# Side-chain replacements in a minibinder against adenylate kinase

The target was adenylate kinase from Bacillales.

Target sequence: MKWNEITKIYPNRLVLVEALKATSQNRIRTIEEMSVVNEYKDSKEAWEGYKQYHKEDPARELYIFHTSREIVEVVEEFFSGMRQH

Starting binder: RRKRLRRKKNNNVTPGNKKRVRLFKRQLFFLARMEGDRELMDEILDAMDEVADKFGDERIEDMVDYYEAL

Here is the predicted structure of the unmutated complex.
């Protein structure tokens, strides 16, 4: 499904999605197509649910988004080594 | 019943997948911050291997400061 379709089905919800089609450019990963794996009430439930999915299959490309967002992008930069300047 | 599953996992899971897992944990960290759940923020940071090794007692503030500067 595309994000615009998901936001209509799950308005104002926290959704766990699996990327089906995604591209990376300039350190930004854009999620073009995805499936809704689950929905949660808050970050605590999402964390507990994610740990179970990750334990079962760590190769799944999972993200969490609130459906109030218009665009699903993830900045691929991580602060590894940054604290050392 | 071959070990193809392991080979397939290695092709898809090596350094890129670990980075994506860390990115997901970052998403949850900032959701927990929005909710004010500092205990969950610490639990998530404990699960981030590189963060747990590099930061001391003020790691929540350090992570927030880094990403808010972006």
């Amino acid at each position: 499904m595309k994000w615009n379709e998901i936001t209509k089905i799950y308005p104002n919800r926290l959704v766990l999605v699996e990327a089906l089609k995604a591209t990376s450019q300039n350190r930004i990963r854009t999620i073009e197509e995805m499936s809704v794996v689950n929905e949660y009430k808050d970050s605590k439930e999402a964390w507990e649910g994610y740990k179970q999915y990750h334990k079962e299959d760590p190769a799944r490309e999972l993200y969490i988004f609130h459906t109030s967002r218009e665009i699903v992008e993830v900045v691929e930069e991580f602060f590894s080594g940054m604290r050392q300047h | 019943r071959r070990k193809r599953l392991r080979r397939k996992k290695n092709n898809n899971v090596t350094p890129g997948n670990k980075k994506r897992v860390r990115l997901f944990k970052r998403q949850l960290f900032f959701l927990a911050r929005m909710e004010g759940d500092r205990e969950l923020m610490d639990e998530i940071l404990d699960a981030m291997d590189e963060v747990a090794d590099k930061f001391g007692d003020e790691r929540i503030e350090d992570m927030v400061d880094y990403y808010e500067a972006l």

All structures and binding effects described here were computed; none were measured.

## The helical face around target W47

Round 1 made two replacements in the binder, L28Y in helix 1 and L40I in helix 2, and the predicted outcome was a steep decline in binding. L28 had rested against target A46, W47 and I64, and L40 against target S43, K44 and W47. The variant could not be placed reliably. Tyrosine may have been too bulky, but either replacement could have been responsible.

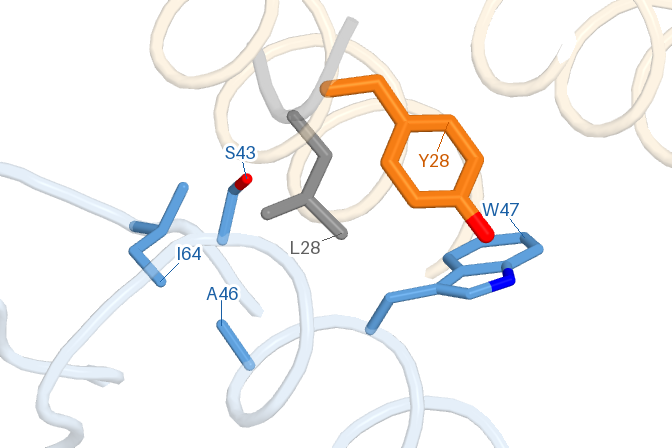
L28Y overlaid on the earlier pose near target A46, W47 and I64, with the old side chain gray, the new one orange and target residues blue. Dashes in these pictures mark polar contacts in a single prediction; the discussion ignores those that don't recur across predictions.

In round 2, the model suggested that L28E alone left affinity far below that of the starting design, which remained the baseline. No dependable pose emerged. I suspect the cost was burying a carboxylate beside target W47 and I64, where leucine had offered a nonpolar surface.

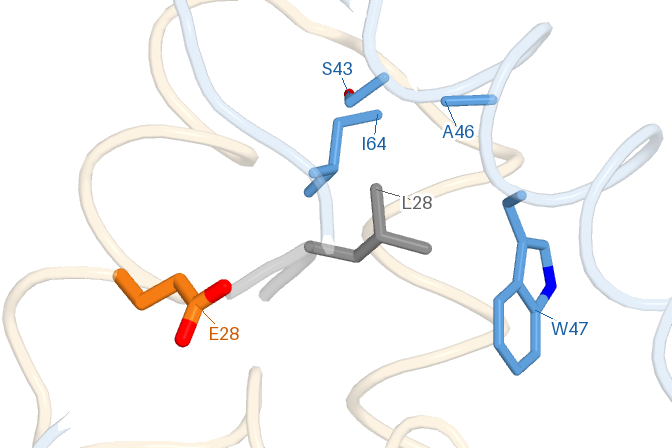
L28E overlaid on the earlier pose, with target S43, A46, W47 and I64.

## The target's strands and flanking loops

My read on the prediction for round 3, R26Y with Y66E, was a probable loss in affinity. In binder helix 1, R26 had hydrogen-bonded to the backbone of target V75 and E77, while Y66 in helix 3 lay against target F79 and M82. Both interactions were plausibly weakened, but the variant's placement was uncertain and the two effects could not be separated.

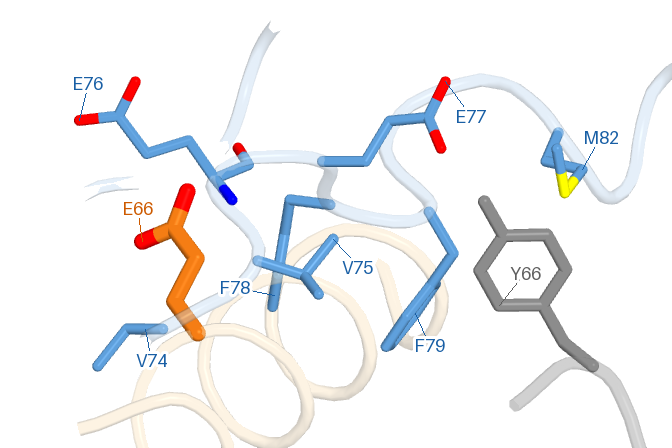
Y66E overlaid on the earlier pose, with target F78, F79 and M82 among the residues drawn.

For the R20N variant in round 4, predicted binding grew stronger. This helix 1 arginine had formed a salt bridge with target E61, but also sat near the positive charge of target R29. Asparagine still touched E61 and added a hydrogen bond to the backbone of target L62. That bond and the relief of repulsion probably outweighed losing the salt bridge and binder L28's contacts with target A46 and I64. R20N became part of the baseline.

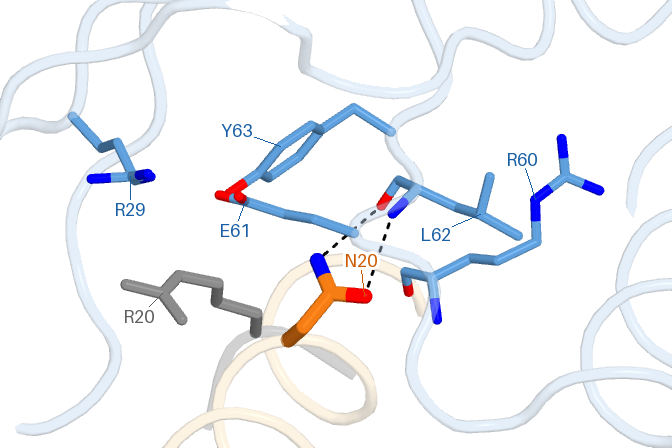
R20N beside target R29, E61 and L62.

Round 5 evaluated E35Q with D62L, and the result was a much looser predicted binder than the baseline. E35 in helix 1 had touched target D42 and hydrogen-bonded to both the backbone and side chain of target S43. Binder D62 in helix 3 had no regular partner. The variant had no trustworthy pose. A neutral amide might hold S43 less well than a carboxylate, though D62L could also have contributed.

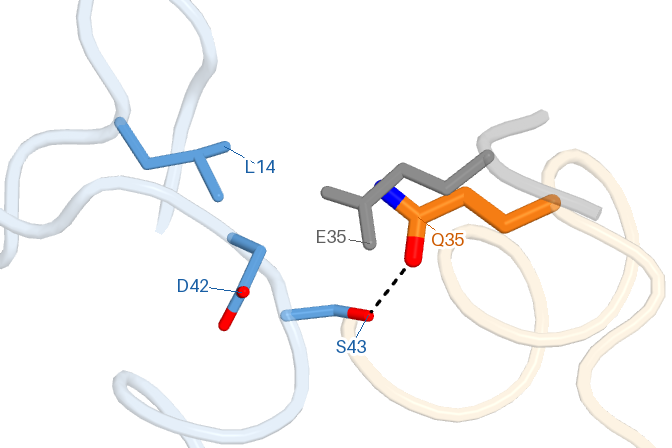
E35Q with target L14, D42 and S43.

Round 6 introduced R59F into helix 3, and the computed outcome was a decline in binding. The arginine had made no lasting contact, whereas phenylalanine met target F78. The binder shifted, bringing its D62 and M63 against F78 too, but losing the hydrogen bond from its N17 to target P58. The extra packing apparently did not compensate for the altered seating.

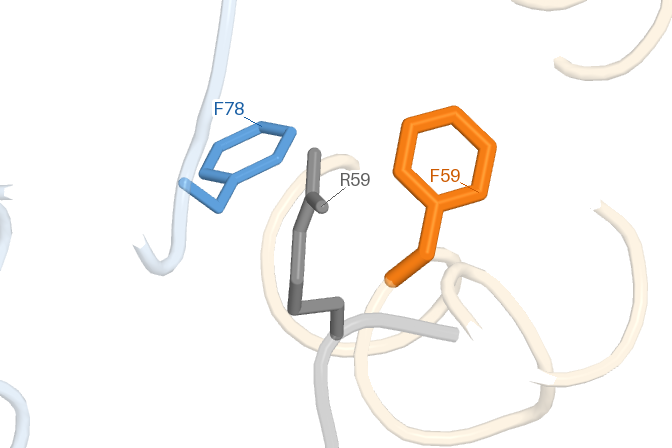
R59F near target F78, with the old binder overlaid on the new pose.

## The region around target Y50 and L62

In round 7, the model put the affinity of F24L below the baseline. The ring on helix 1 had reached target L16, Y50, L62, Y63 and I64. Leucine kept these partners except L16, while nearby contacts rearranged and binder N17 lost its bond to target P58. The smaller side chain probably filled this hydrophobic pocket less completely.

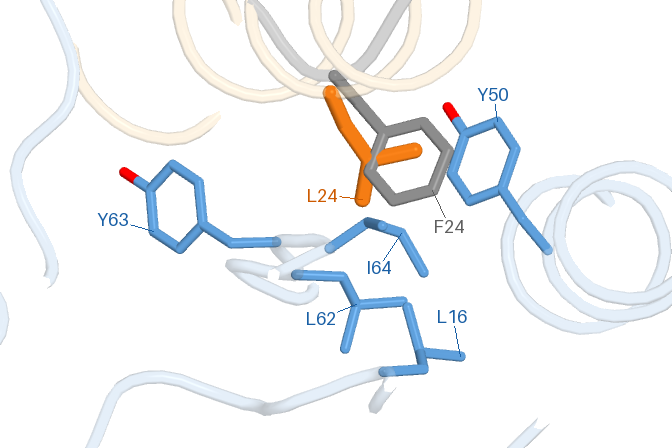
F24L among target L16, Y50, L62, Y63 and I64.

I read round 8, N20R with E43Q, as a likely loss in modelled affinity. Arginine recovered its salt bridge with target E61, but again approached target R29 and gave up the bond to target L62. In helix 2, E43 had formed salt bridges with target K44 and K51 and a hydrogen bond to target W47, albeit near the negative target E48. Glutamine only grazed W47, and the pose shifted. The reversal fitted round 4, leaving E43Q's own effect uncertain.

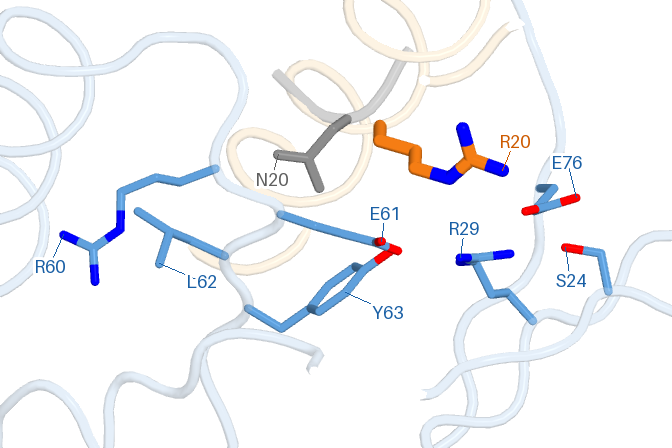
N20R with target R29, E61, L62 and Y63.

With F24R and E35F in round 9, predicted binding shrank sharply, and no convincing complex was found. One replacement put a charge at the position facing target L16, Y50 and I64; the other removed the hydrogen-bonding partner of target S43. Either mismatch could have been enough.

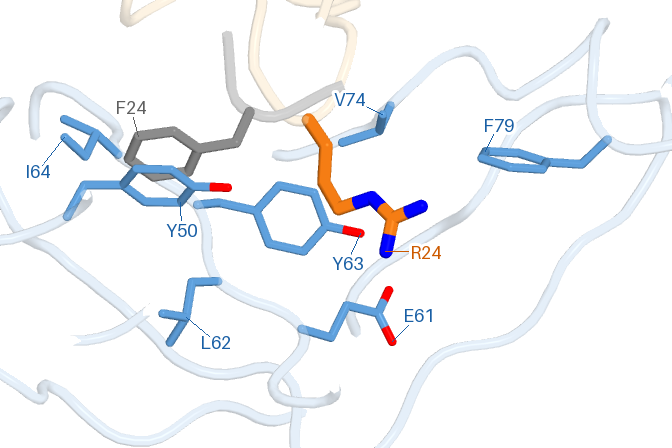
F24R with target Y50, L62, Y63 and I64.

Round 10 tested V21N and L23N, both in helix 1, and gave a looser predicted binder than the baseline. V21 had only brushed target Y50 and H54, whereas N21 hydrogen-bonded to the first and leaned on the second. L23 had covered target V74 and E76, but N23 kept only V74. Lost nonpolar packing may have outweighed the gains, which included a salt bridge from binder R26 to target E77.

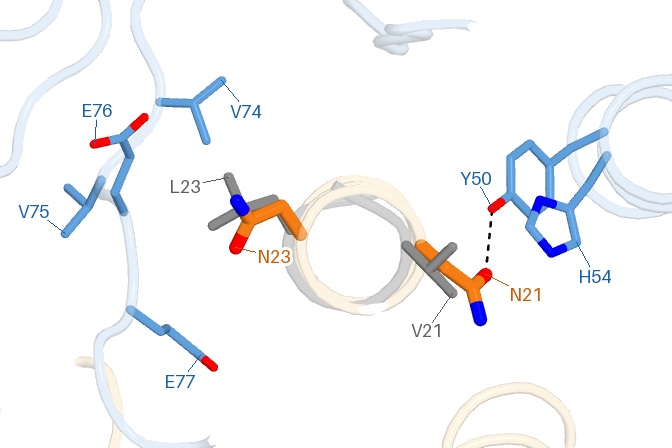
L23N and V21N with target Y50, H54, V74 and E76.

## The target's P58 loop and I64 backbone

Round 11 placed N17D in a binder loop, and the predicted outcome was a large decline. Asparagine had hydrogen-bonded to the backbone of target P58; aspartate instead lay against target A59. A carboxylate cannot donate a hydrogen bond to a carbonyl, and its charge may have been unwelcome there. The contacts alone did not explain so large a loss.

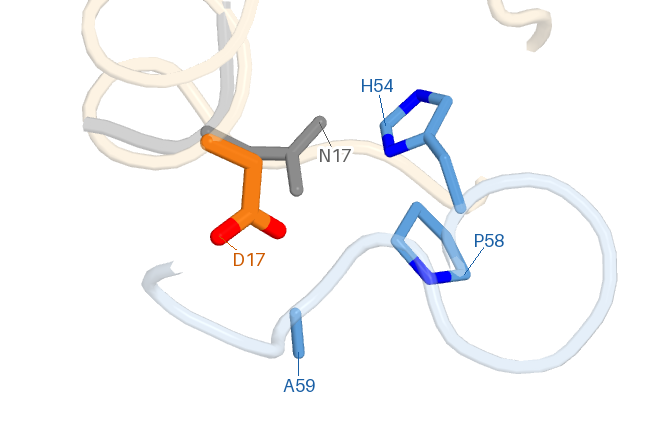
N17D near target H54, P58 and A59.

In round 12, the model suggested that Q27M left affinity far lower than before. Q27 in helix 1 had lain against target Y63 and I64 and hydrogen-bonded to the I64 backbone. Methionine has similar reach but lacks the amide, so although the variant had no reliable pose, the result pointed to that bond.

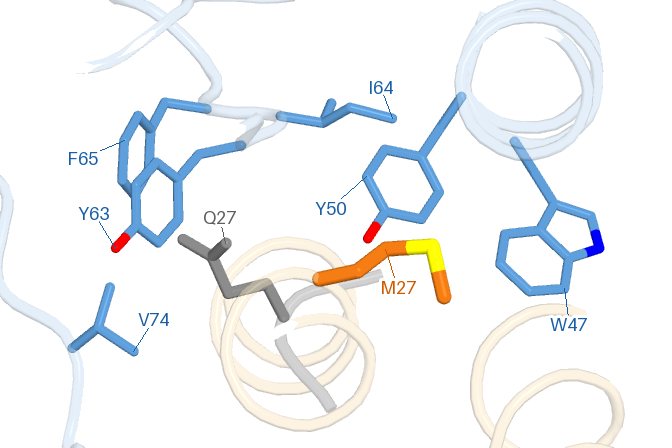
Q27M with target Y63, I64, F65 and V74.

My reading of Q27F in round 13 was a probable heavy loss in computed affinity. Its placement was also unresolved. An aromatic ring might in principle pack beside target Y63, but it could not reproduce glutamine's bond to target I64 and may have crowded the site.

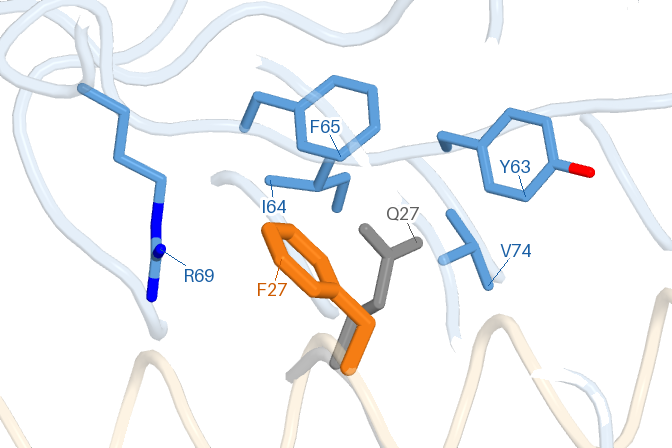
Q27F near target Y63, I64 and F65.

For N17M with R59M in round 14, predicted binding held about level, and the baseline was kept. Binder M17 traded the backbone hydrogen bond for packing on target P58 and A59, while binder M59 just skimmed target F78. Unless the two replacements offset each other, that bond was replaceable, which made charge the likelier problem with N17D.

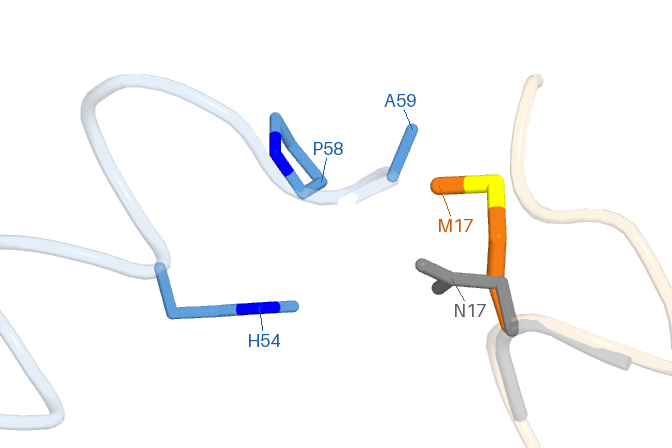
N17M near target H54, P58 and A59.

Round 15 examined Q27K, which was predicted to bind far more loosely than the baseline and had no well-defined pose. Lysine can donate hydrogen bonds but cannot accept them, and it would bring a charge beside target Y63 and I64. Together, the methionine, phenylalanine and lysine variants suggested a specific preference for glutamine's neutral amide.

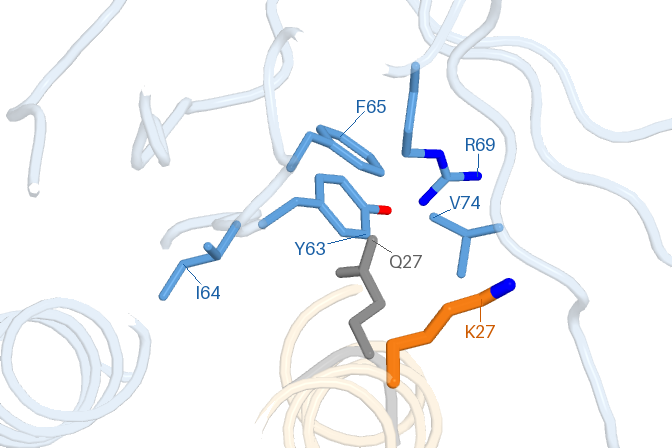
Q27K with target Y63, I64, F65 and R69.

## The surface around target F78

Round 16 made the replacements N11L and R22I, and the predicted outcome was a large improvement in binding. R22 in helix 1 had scarcely reached target E77, whereas isoleucine settled against target F78, a natural partner for a branched hydrocarbon. Binder loop position 11 had no consistent target contact before or after. However, neighbouring N12 gained a hydrogen bond from its backbone to target H54 and contact with target P58, and binder M63 also met F78. Better packing and a repositioned loop could both have helped, but neither replacement was tested alone. Both were kept.

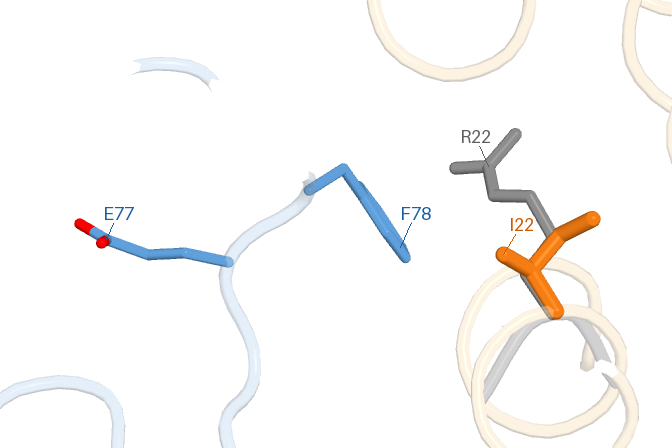
R22I beside target E77 and F78.

## What the target wants from a binder

The best design carried N11L, R20N and R22I, and was predicted to bind far better than the start, with a confidently modelled interface.

Final binder: RRKRLRRKKNLNVTPGNKKNVILFKRQLFFLARMEGDRELMDEILDAMDEVADKFGDERIEDMVDYYEAL

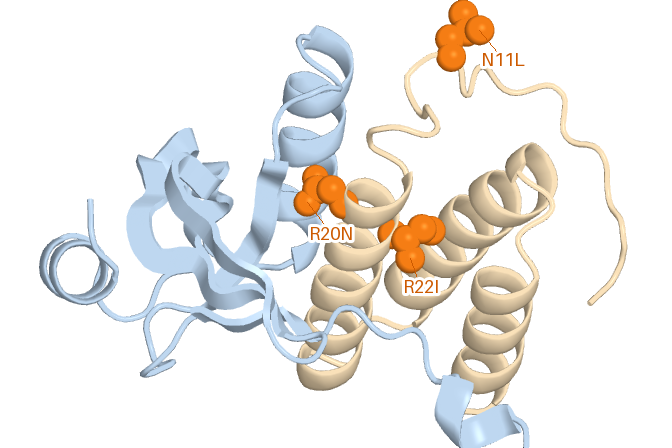
The whole final complex, with the target pale blue, the binder pale orange and side chains that differ from the start as orange spheres.

The predictions favored a hydrophobic face on binder helix 1: phenylalanine at 24 reaching target L16, and leucine at 28 against target W47 and I64. Support for leucine at 23 and isoleucine at 22, both near target F78, came only from paired replacements, as did that for binder L11, L40 and Y66.

They also favored polar side chains that bond to the target's backbone. The clearest were glutamine at binder position 27, facing target I64, and asparagine at 20, facing target L62. Binder E35 and R26 fitted the same pattern on less direct evidence. At binder position 17, a neutral residue appeared sufficient, whether asparagine or methionine.

The predictions argued against charge at binder positions 27 and 28, and probably 24, as well as aspartate at 17 and arginine at 20 near target R29. Added hydrophobicity was not enough in itself: phenylalanine at 59 gained packing but shifted the binder and lowered predicted affinity.